# Designing a nanobody against a mixed greasy and charged surface

The target is the 4-methyl-5(B-hydroxyethyl)-thiazole monophosphate biosynthesis protein from Mycoplasmatota; the sequence shown may be one domain of it. The site poses a chemical problem: greasy side chains (Y110, I126, F130, L131) sit among positive ones (R79, K80, K89, K113), with acidic E111 and D127 and polar Q76, N112 and T128 close by. A binder has to cover the greasy patches without stranding charge or wasting polar groups.

The binder is a nanobody that reaches the site with all three of its loops, CDR1, CDR2 and CDR3. Both chains are numbered sequentially. The structures and binding outcomes here are all model predictions, not experimental findings.

Target sequence: MKILVLVHNHFNDIELGTTLAILSKWPSISKITIYNPDSTIKQVVGQCNVLKLDVEHTFNFDEYDAIFIPGGKGAQTLRKDTKSIEIIKKFRANKQKYIFAICDAPNVLYENKIIDDNISYSSYPIDTPFLFGAKRTEALATVDGNIVTGRSPYATFEFAFKILETLFKNNLEEVAKYKKALKGE

Starting nanobody sequence: QVQLVESGGGLVQAGGSLRLSCAVSGRTSSILLMGWFRQAPGKEREFVATILWKAGNTLYADSVKGRFTISRDTAKNMVFLQMNSLKIEDTALYYCAVITILPYSPSELLRAVDYWGQGTQVTVSS

Structure prediction before any mutation:
């Protein structure tokens, strides 16, 4: 499993850091690439100014099995970034590839018809509910086929484990054991 | 980098109908919401209706709900406002508007506008 992380400045530090830490410990996840299409950006910085990550500007689409998009204030930049939106649409058009999005990022996916009114999803509960899709849920995490979504920074643990369960359906006992270990159980 | 040209205003009797049009040009790929706002003489500009450009979801001010319909044609870069059952209090200068960044609440809609048209006058007479 190889994962492309599409990220903008002012990403949510909890969502990105916690998800990557959980996923990076899984043996079958062999590559995680931090990516932004703007070649003038060398690093992205989280909204809390805690995490700073170097970014790559090119990738081979066929190499990656999944795209992950964190939320935060960076989702406002994502809304205006047509290159990023077209990349996500390309992942969505391929039934063998996965999309993982959390917080305000799923709202961007709905606004761009990457998620439509037939897809169940979680997203940040912004106070403009007319912008929500018909099957938006209040759940911390929602799985609909190859699309996994999370509601908020607080939802990140549930979101990350829904990703592992979705990717590794033949290893659910191992996923459950890993979840118990992270709980200190 | 977005230009807006409204048309279709005019004089109409109470109870009548009018359709406003707005042609959008320039960098239209960044549009999140299109909307209509209005300003009566001596009053502040107020929200009328908005549409999520790609997905088509709509929101209306309570004062126009059920009488006005916003629609769009993304292929022609047009947004429309069908105004039915017009009242004297609908008399105003009507502005087309573009929003490119998410407003976090409905009260933020006016402040969220990035680009305005020049307006088209609607006058409702008794």
């Amino acid at each position: 499993m190889k994962i492309l992380v599409l990220v903008h400045n002012h990403f949510n530090d909890i969502e990105l850091g916690t998800t990557l830490a959980i996923l990076s410990k899984w043996p079958s996840i062999s590559k995680i690439t931090i990516y932004n299409p703007d070649s003038t950006i060398k690093q992205v910085v989280g909204q809390c100014n805690v995490l700073k990550l170097d970014v790559e500007h090119t990738f081979n689409f066929d190499e990656y099995d999944a795209i992950f998009i964190p939320g935060g204030k960076g989702a406002q930049t994502l809304r205006k970034d047509t290159k990023s939106i077209e990349i996500i649409k390309k992942f969505r058009a391929n039934k063998q590839k996965y999309i993982f999005a959390i917080c305000d990022a799923p709202n961007v996916l709905y606004e761009n018809k990457i998620i439509d009114d037939n897809i169940s999803y979680s997203s940040y509960p912004i106070d403009t509910p007319f912008l929500f899709g018909a099957k938006r849920t209040e759940a911390l995490a929602t799985v609909d086929g190859n699309i996994v979504t999370g509601r908020s920074p607080y939802a990140t643990f549930e979101f990350a484990f829904k990703i592992l369960e979705t990717l590794f359906k033949n290893n659910l006992e191992e996923v459950a054991k890993y979840k118990k270990a992270l709980k200190g159980e | 980098q977005v230009q807006l040209v409204e048309s279709g205003g005019g004089l109409v009797q109470a109870g009548g109908s009018l359709r406003l049009s707005c042609a959008v040009s320039g960098r239209t790929s960044s549009i999140l919401l299109m909307g209509w706002f209005r300003q009566a003489p001596g009053k502040e500009r107020e929200f009328v209706a908005t549409i999520l450009w790609k997905a088509g979801n709509t929101l209306y001010a309570d004062s126009v709900k059920g009488r006005f319909t916003i629609s769009r044609d993304t292929a022609k870069n047009m947004v429309f406002l069908q105004m039915n059952s017009l009242k004297i209090e609908d008399t105003a200068l009507y502005y087309c508007a573009v929003i490119t960044i998410l407003p976090y609440s409905p009260s933020e809609l006016l402040r969220a506008v990035d680009y305005w048209g020049q307006g088209t006058q609607v006058t409702v007479s008794s």

The starting design is the first incumbent. Each candidate edits the incumbent of the moment and replaces it only if predicted to be better.

## 1. L59V and L102Y

L59, in the binder's CDR2, packs against target F130. L102, in CDR3, rests on R79, I126 and L131, while its backbone hydrogen-bonds to Q76. The first edit trims a greasy side chain; the second brings in a large aromatic one.

The pair is strongly disfavored by the calculation, and the incumbent stays. Neither new side chain gets a reliable placement. Valine may fill less of the space by F130, and tyrosine may be too bulky at 102, but the pair doesn't separate the two effects.

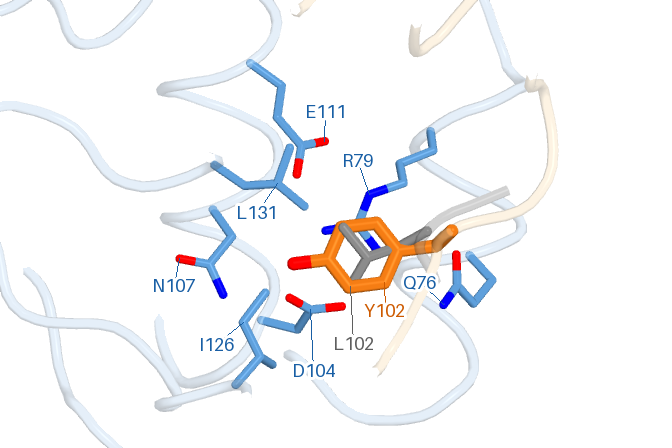
Close-up of L102Y, with the old side chain in gray, the new one in orange and target residues including Q76, R79, I126 and L131 in blue. In every panel, a dashed line is a polar contact in that particular model; a bond that most other predictions lack is treated as absent in the text.

## 2. L59F and T100D

Here L59 becomes larger and aromatic, facing the ring of F130. T100, in CDR3, only grazes K80, and T100D puts a negative charge near that lysine.

The candidate is predicted to be severely harmful, so the incumbent remains. Neither residue is placed with confidence. Phenylalanine is probably too big for the space leucine occupies, though the aspartate could share the blame.

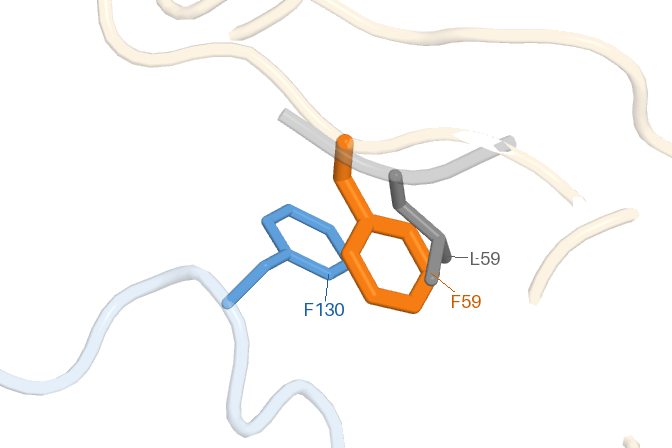
Close-up of L59F beside target residue F130.

## 3. I101L and Y104I

Both edits are in CDR3. I101 packs on Q76 and K80. Y104 contacts Q76 and hydrogen-bonds to it, and also pairs backbone to backbone with D127.

The modelled interaction gets much weaker, and the incumbent is kept. L101 still covers K80 but leaves Q76. I104 merely skims D127 and T128, and neighboring S105 loses its contact with D127. A likely factor is that isoleucine has no hydroxyl with which to replace tyrosine's hydrogen bond.

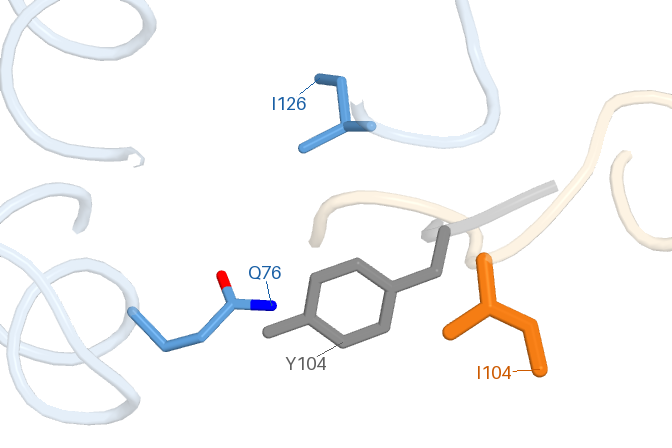
Close-up of Y104I near target residues Q76 and I126.

## 4. T58D and S105G

T58, in CDR2, lightly touches F130; the edit makes it acidic. S105, in CDR3, packs on D127; glycine removes its side chain altogether.

This combination is predicted to be highly deleterious, and the incumbent holds. The model is unsure where either new residue sits. A charge beside a greasy ring is a plausible problem, as is the lost serine contact, but nothing here tells them apart.

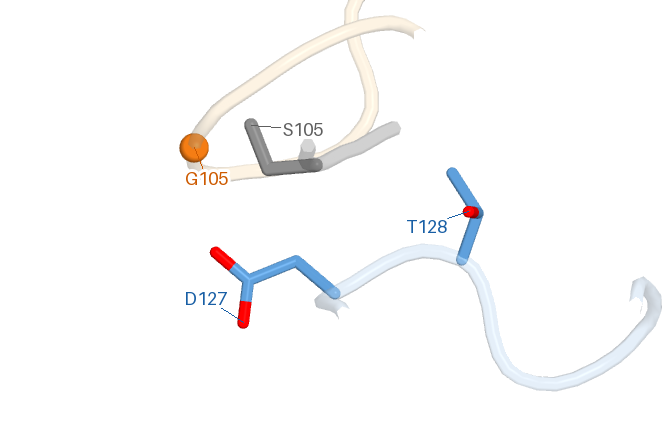
Close-up of S105G near target residues D127 and T128.

## 5. A55D

A55 is a small CDR2 residue resting on Y110. This single edit gives it a negative charge, in a neighborhood that includes both E111 and K113.

The calculation strongly disfavors it, and the incumbent is unchanged. D55 has no dependable position. Aspartate probably pays for giving up water beside the tyrosine ring, and E111 nearby would repel it.

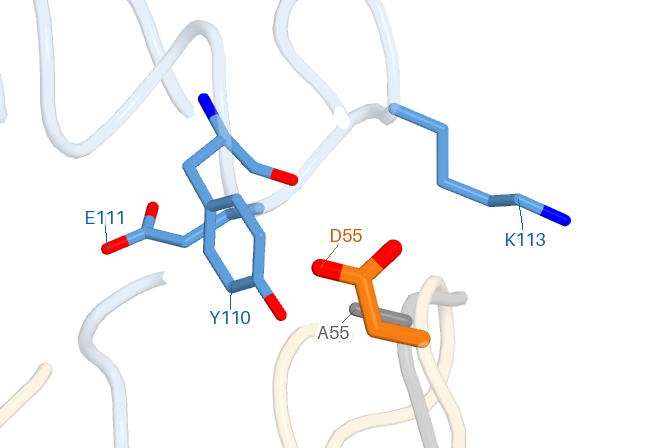
Close-up of A55D, laid onto the earlier design's pose, near target residues Y110, E111 and K113.

## 6. I101R

I101 returns, this time alone. Its greasy contact with Q76 and K80 is exchanged for a long, positively charged side chain.

The edit is predicted to be roughly neutral, so the incumbent stays. R101 only brushes Q76 and K80, and L102 loses its contact with L131. Arginine and K80 carry like charges, which may explain the loose fit; the small overall effect suggests that isoleucine was contributing little.

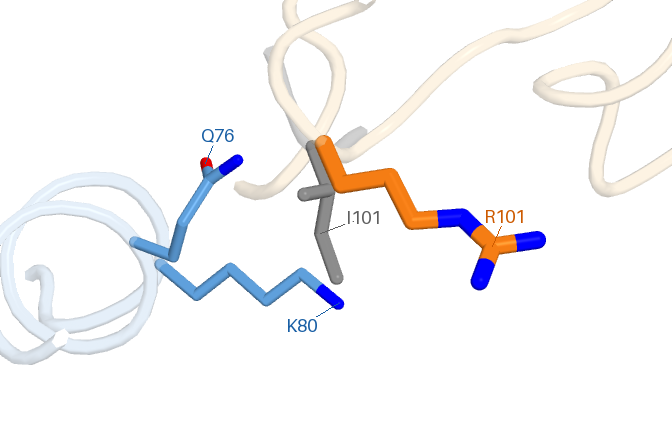
Close-up of I101R near target residues Q76 and K80.

## 7. L59V and I101M

L59V appears again, shortening the side chain that packs on F130. Its partner swaps I101, which sits on Q76 and K80, for the more flexible methionine.

The modelled interaction becomes far weaker, and the incumbent survives. Neither residue has a trustworthy pose. Poorer filling of the space by F130 is a reasonable suspicion, but methionine's own effect remains unknown.

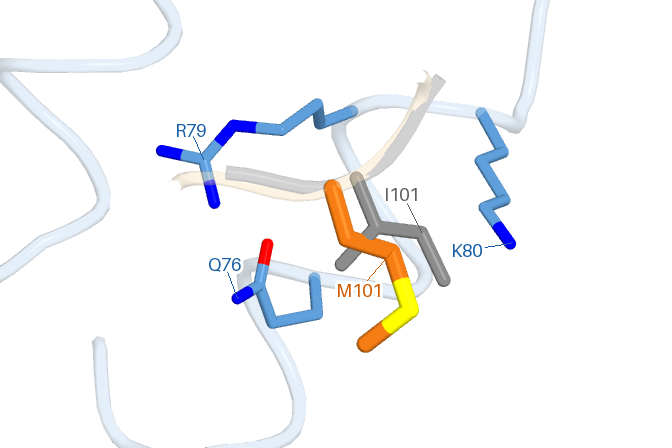
Close-up of I101M near target residues Q76, R79 and K80.

## 8. L59I

This edit tests position 59 alone. Isoleucine is as greasy as leucine and has the same number of atoms, but it branches closer to the backbone. The residue at stake still packs on F130.

Even so, the change is predicted to be very harmful, and the incumbent stays put. I59 isn't confidently placed. With greasiness and size held constant, side-chain shape is the likeliest culprit.

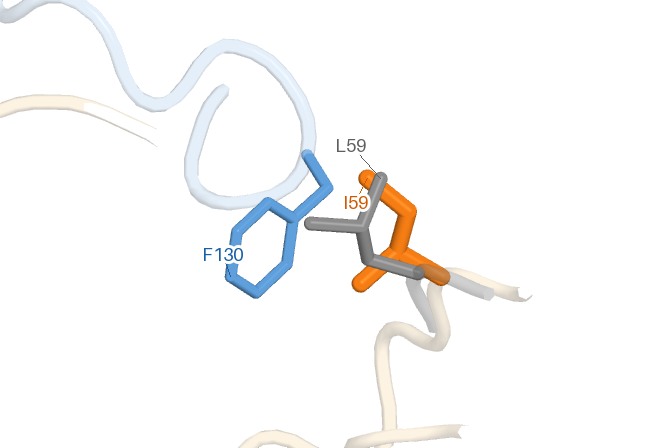
Close-up of L59I beside target residue F130.

## 9. P106V and L109I

Both edits are in CDR3. P106 packs on D127, while L109 makes no steady contact with the target. Valine replaces the rigid proline, and isoleucine reshapes the second side chain.

The pair is predicted to be beneficial and becomes the new incumbent. V106 pairs backbone to backbone with D127 and packs on T128 and F130; I109 also reaches F130. The added greasy contact probably helps, though the credit can't be divided between the edits.

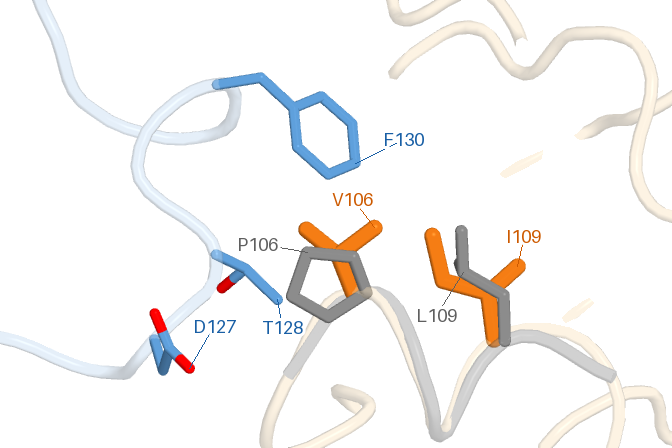
Close-up of P106V and L109I near target residues D127, T128 and F130.

## 10. I101G

Starting from the new incumbent, I101 loses its whole side chain, and with it the packing on Q76 and K80.

The calculation sees little difference, so the incumbent is retained. G101 just grazes K80. As with arginine, losing the isoleucine contact costs little, which suggests that this spot isn't a major source of predicted affinity.

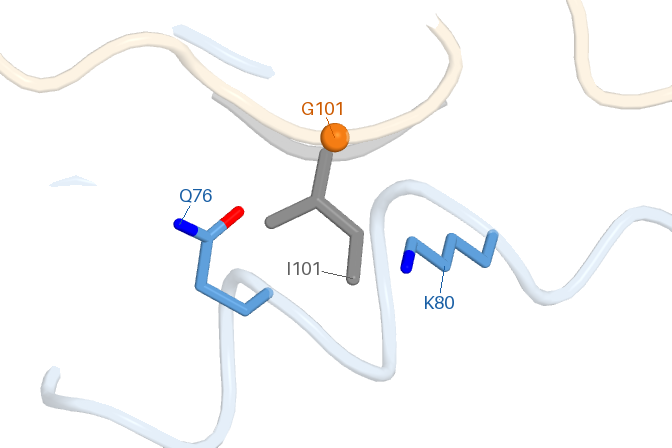
Close-up of I101G near target residues Q76 and K80.

## 11. L32K

L32, in CDR1, packs on E111. Lysine could in principle offer that acidic residue an opposite charge, but R79 is also nearby.

The edit is predicted to be profoundly deleterious, and the incumbent stands. K32 has no settled pose. Any attraction to E111 evidently doesn't make up for the lost greasy contact in the model, and repulsion from R79 may add to the cost.

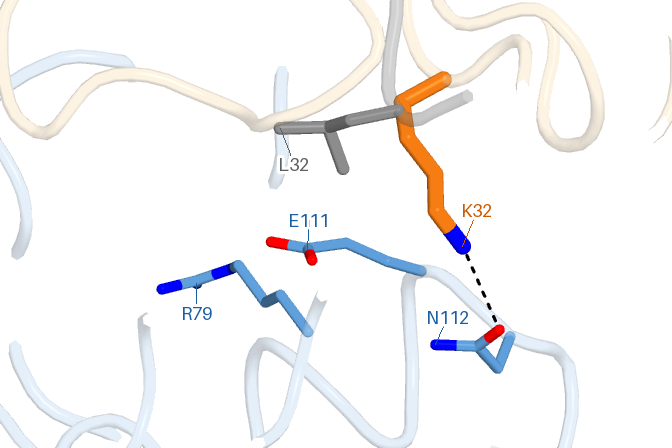
Close-up of L32K near target residues R79, E111 and N112.

## 12. A55V

Position 55 comes up again, with A55 still resting on Y110. Valine enlarges the side chain while keeping it uncharged and greasy.

The modelled interaction gets stronger, making this the incumbent. V55 covers both Y110 and E111, and the backbone of P103 hydrogen-bonds to T128. There are losses too: N57 no longer packs on Y110, and Y104 leaves I126. Fuller greasy contact with Y110 is the probable benefit.

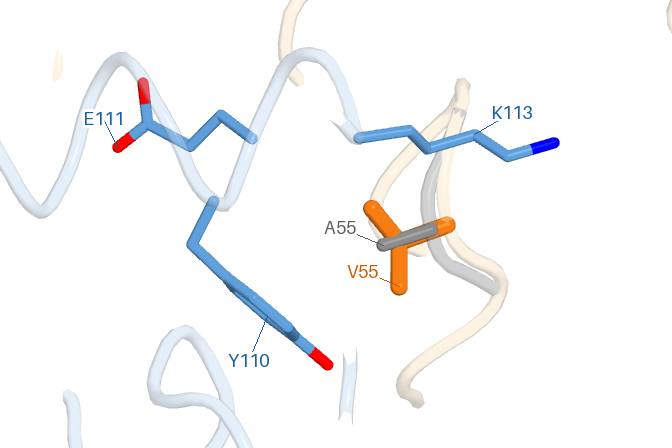
Close-up of A55V near target residues Y110, E111 and K113.

## 13. S29V and I101T

S29, in CDR1, lightly touches T82 and becomes greasy. I101, now packing on K80 alone, becomes a small residue with a hydroxyl.

The combination is favored by the calculation and takes over as incumbent. V29 has no steady contact, whereas T101 packs on Q76 and hydrogen-bonds to K80. S30 now packs on K80, and Y104 on I126. Threonine's hydrogen bond is a plausible contributor, but S29V was never tested separately.

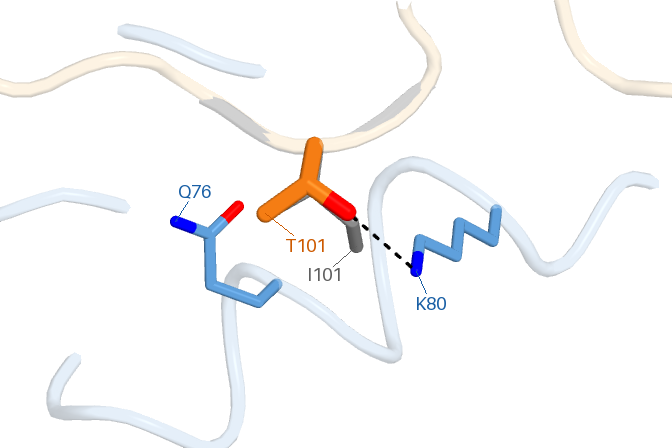
Close-up of I101T near target residues Q76 and K80.

## 14. S30D and Y104L

S30, in CDR1, packs on K80; aspartate offers that lysine an opposite charge. Y104 hydrogen-bonds to Q76, packs on I126 and pairs with D127 through its backbone; leucine keeps it greasy but drops the hydroxyl.

The pair is predicted to be harmful, and the incumbent remains. D30 only skims R79 and T82, L104 only skims I126 and D127, and P103 loses its hydrogen bond to T128. The missing tyrosine hydroxyl is a likely cost.

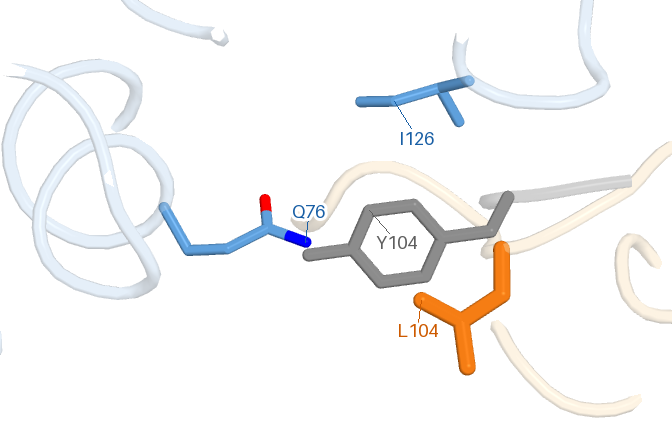
Close-up of Y104L near target residues Q76 and I126.

## 15. N57W and P103L

The side chain of N57, in CDR2, hydrogen-bonds to Y110 and to the backbone of F130. Tryptophan is far larger. In CDR3, P103 hydrogen-bonds to T128 through its backbone, and leucine takes its place.

This double edit is strongly disfavored in the model, and the incumbent is preserved. Neither new residue is placed reliably. Tryptophan's bulk is a probable obstacle, but the effect of P103L can't be isolated.

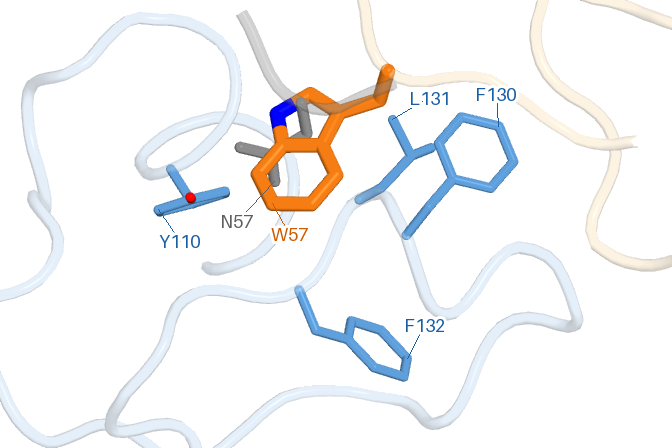
Close-up of N57W near target residues Y110, F130, L131 and F132.

## 16. S30A and L102M

S30 packs on K80, and alanine removes its hydroxyl. L102 packs on R79 and I126 and hydrogen-bonds to Q76 through its backbone; methionine is similarly greasy but more flexible.

The result is predicted to be close to neutral, leaving the incumbent in place. A30 still covers K80. M102 keeps its earlier contacts and adds L131, while P103 loses its bond to T128 and Y104 its packing on I126. These gains and losses may roughly cancel.

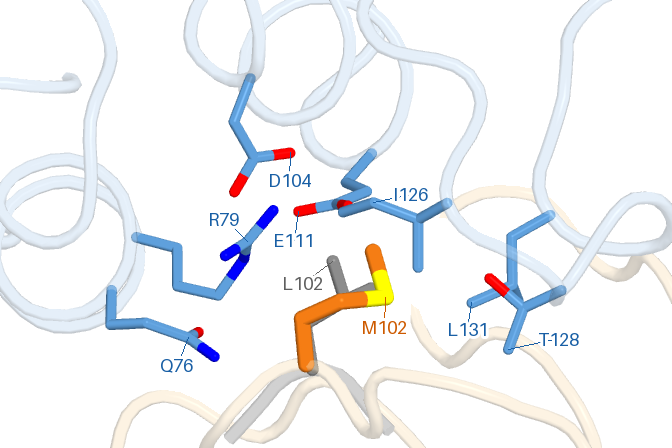
Close-up of L102M near target residues Q76, R79, I126 and L131.

## 17. P103M and V106N

P103 contributes a backbone hydrogen bond to T128, and V106 pairs backbone to backbone with D127. Methionine makes the first position longer and more flexible; asparagine makes the second polar.

The modelled interaction weakens drastically, and the incumbent stays. M103 grazes T128, F130 and L131, N106 grazes T128, and both backbone hydrogen bonds disappear. T101 also loses its bond to K80. Losing those backbone links is a likely reason, with no way to apportion it.

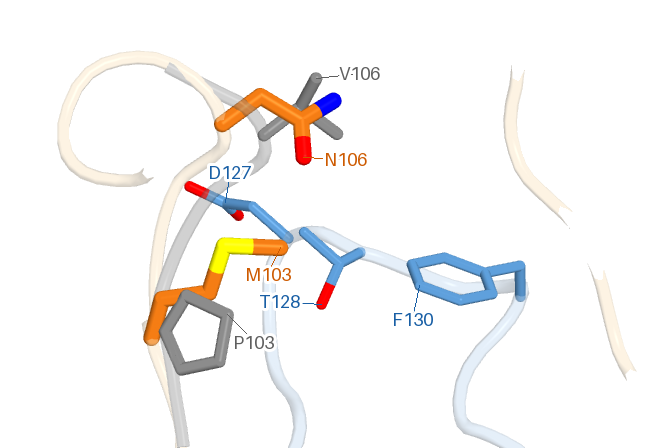
Close-up of P103M and V106N near target residues D127, T128 and F130.

## The resulting design

The overall best is the candidate from trial 13, which carries S29V, A55V, I101T, P106V and L109I. Its interaction is predicted to be much stronger than that of the starting design, and its modelled interface is confident.

Final nanobody sequence: QVQLVESGGGLVQAGGSLRLSCAVSGRTVSILLMGWFRQAPGKEREFVATILWKVGNTLYADSVKGRFTISRDTAKNMVFLQMNSLKIEDTALYYCAVITTLPYSVSEILRAVDYWGQGTQVTVSS

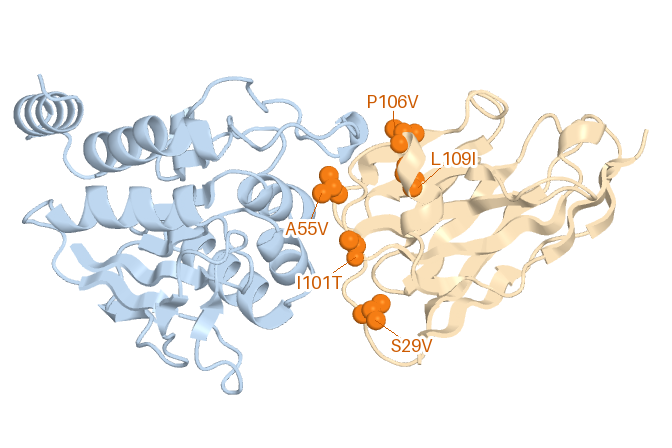
The whole final complex, with the target in pale blue, the binder in pale orange and the side chains that differ from the start as orange spheres.

## What this target wants from a binder

The predictions favor a greasy CDR2 surface of precise shape. Position 59 calls for leucine against F130: isoleucine fails alone, and valine and phenylalanine fail in pairs. Position 55 favors a modest greasy side chain against Y110, with valine better than alanine and aspartate to be avoided. In CDR1, position 32 favors leucine over lysine, even with E111 beside it.

Polar groups matter where they have partners. Y104 is best kept for its hydrogen bond to Q76, since both greasy replacements sit in losing pairs. N57, which bonds to Y110 and the backbone of F130, also looks worth keeping, though tryptophan was tried only alongside another edit.

Along CDR3, the backbone links from 102, 103 and 106 to Q76, T128 and D127 deserve protection. Valine at 106 and isoleucine at 109 are favored together, while position 102 appears to accept methionine. Position 101 is forgiving: arginine and glycine are nearly neutral, and threonine belongs to a winning pair.

What to avoid, then, is charge placed against the greasy patches, bulk where the fit is close, and edits that disturb the CDR3 backbone.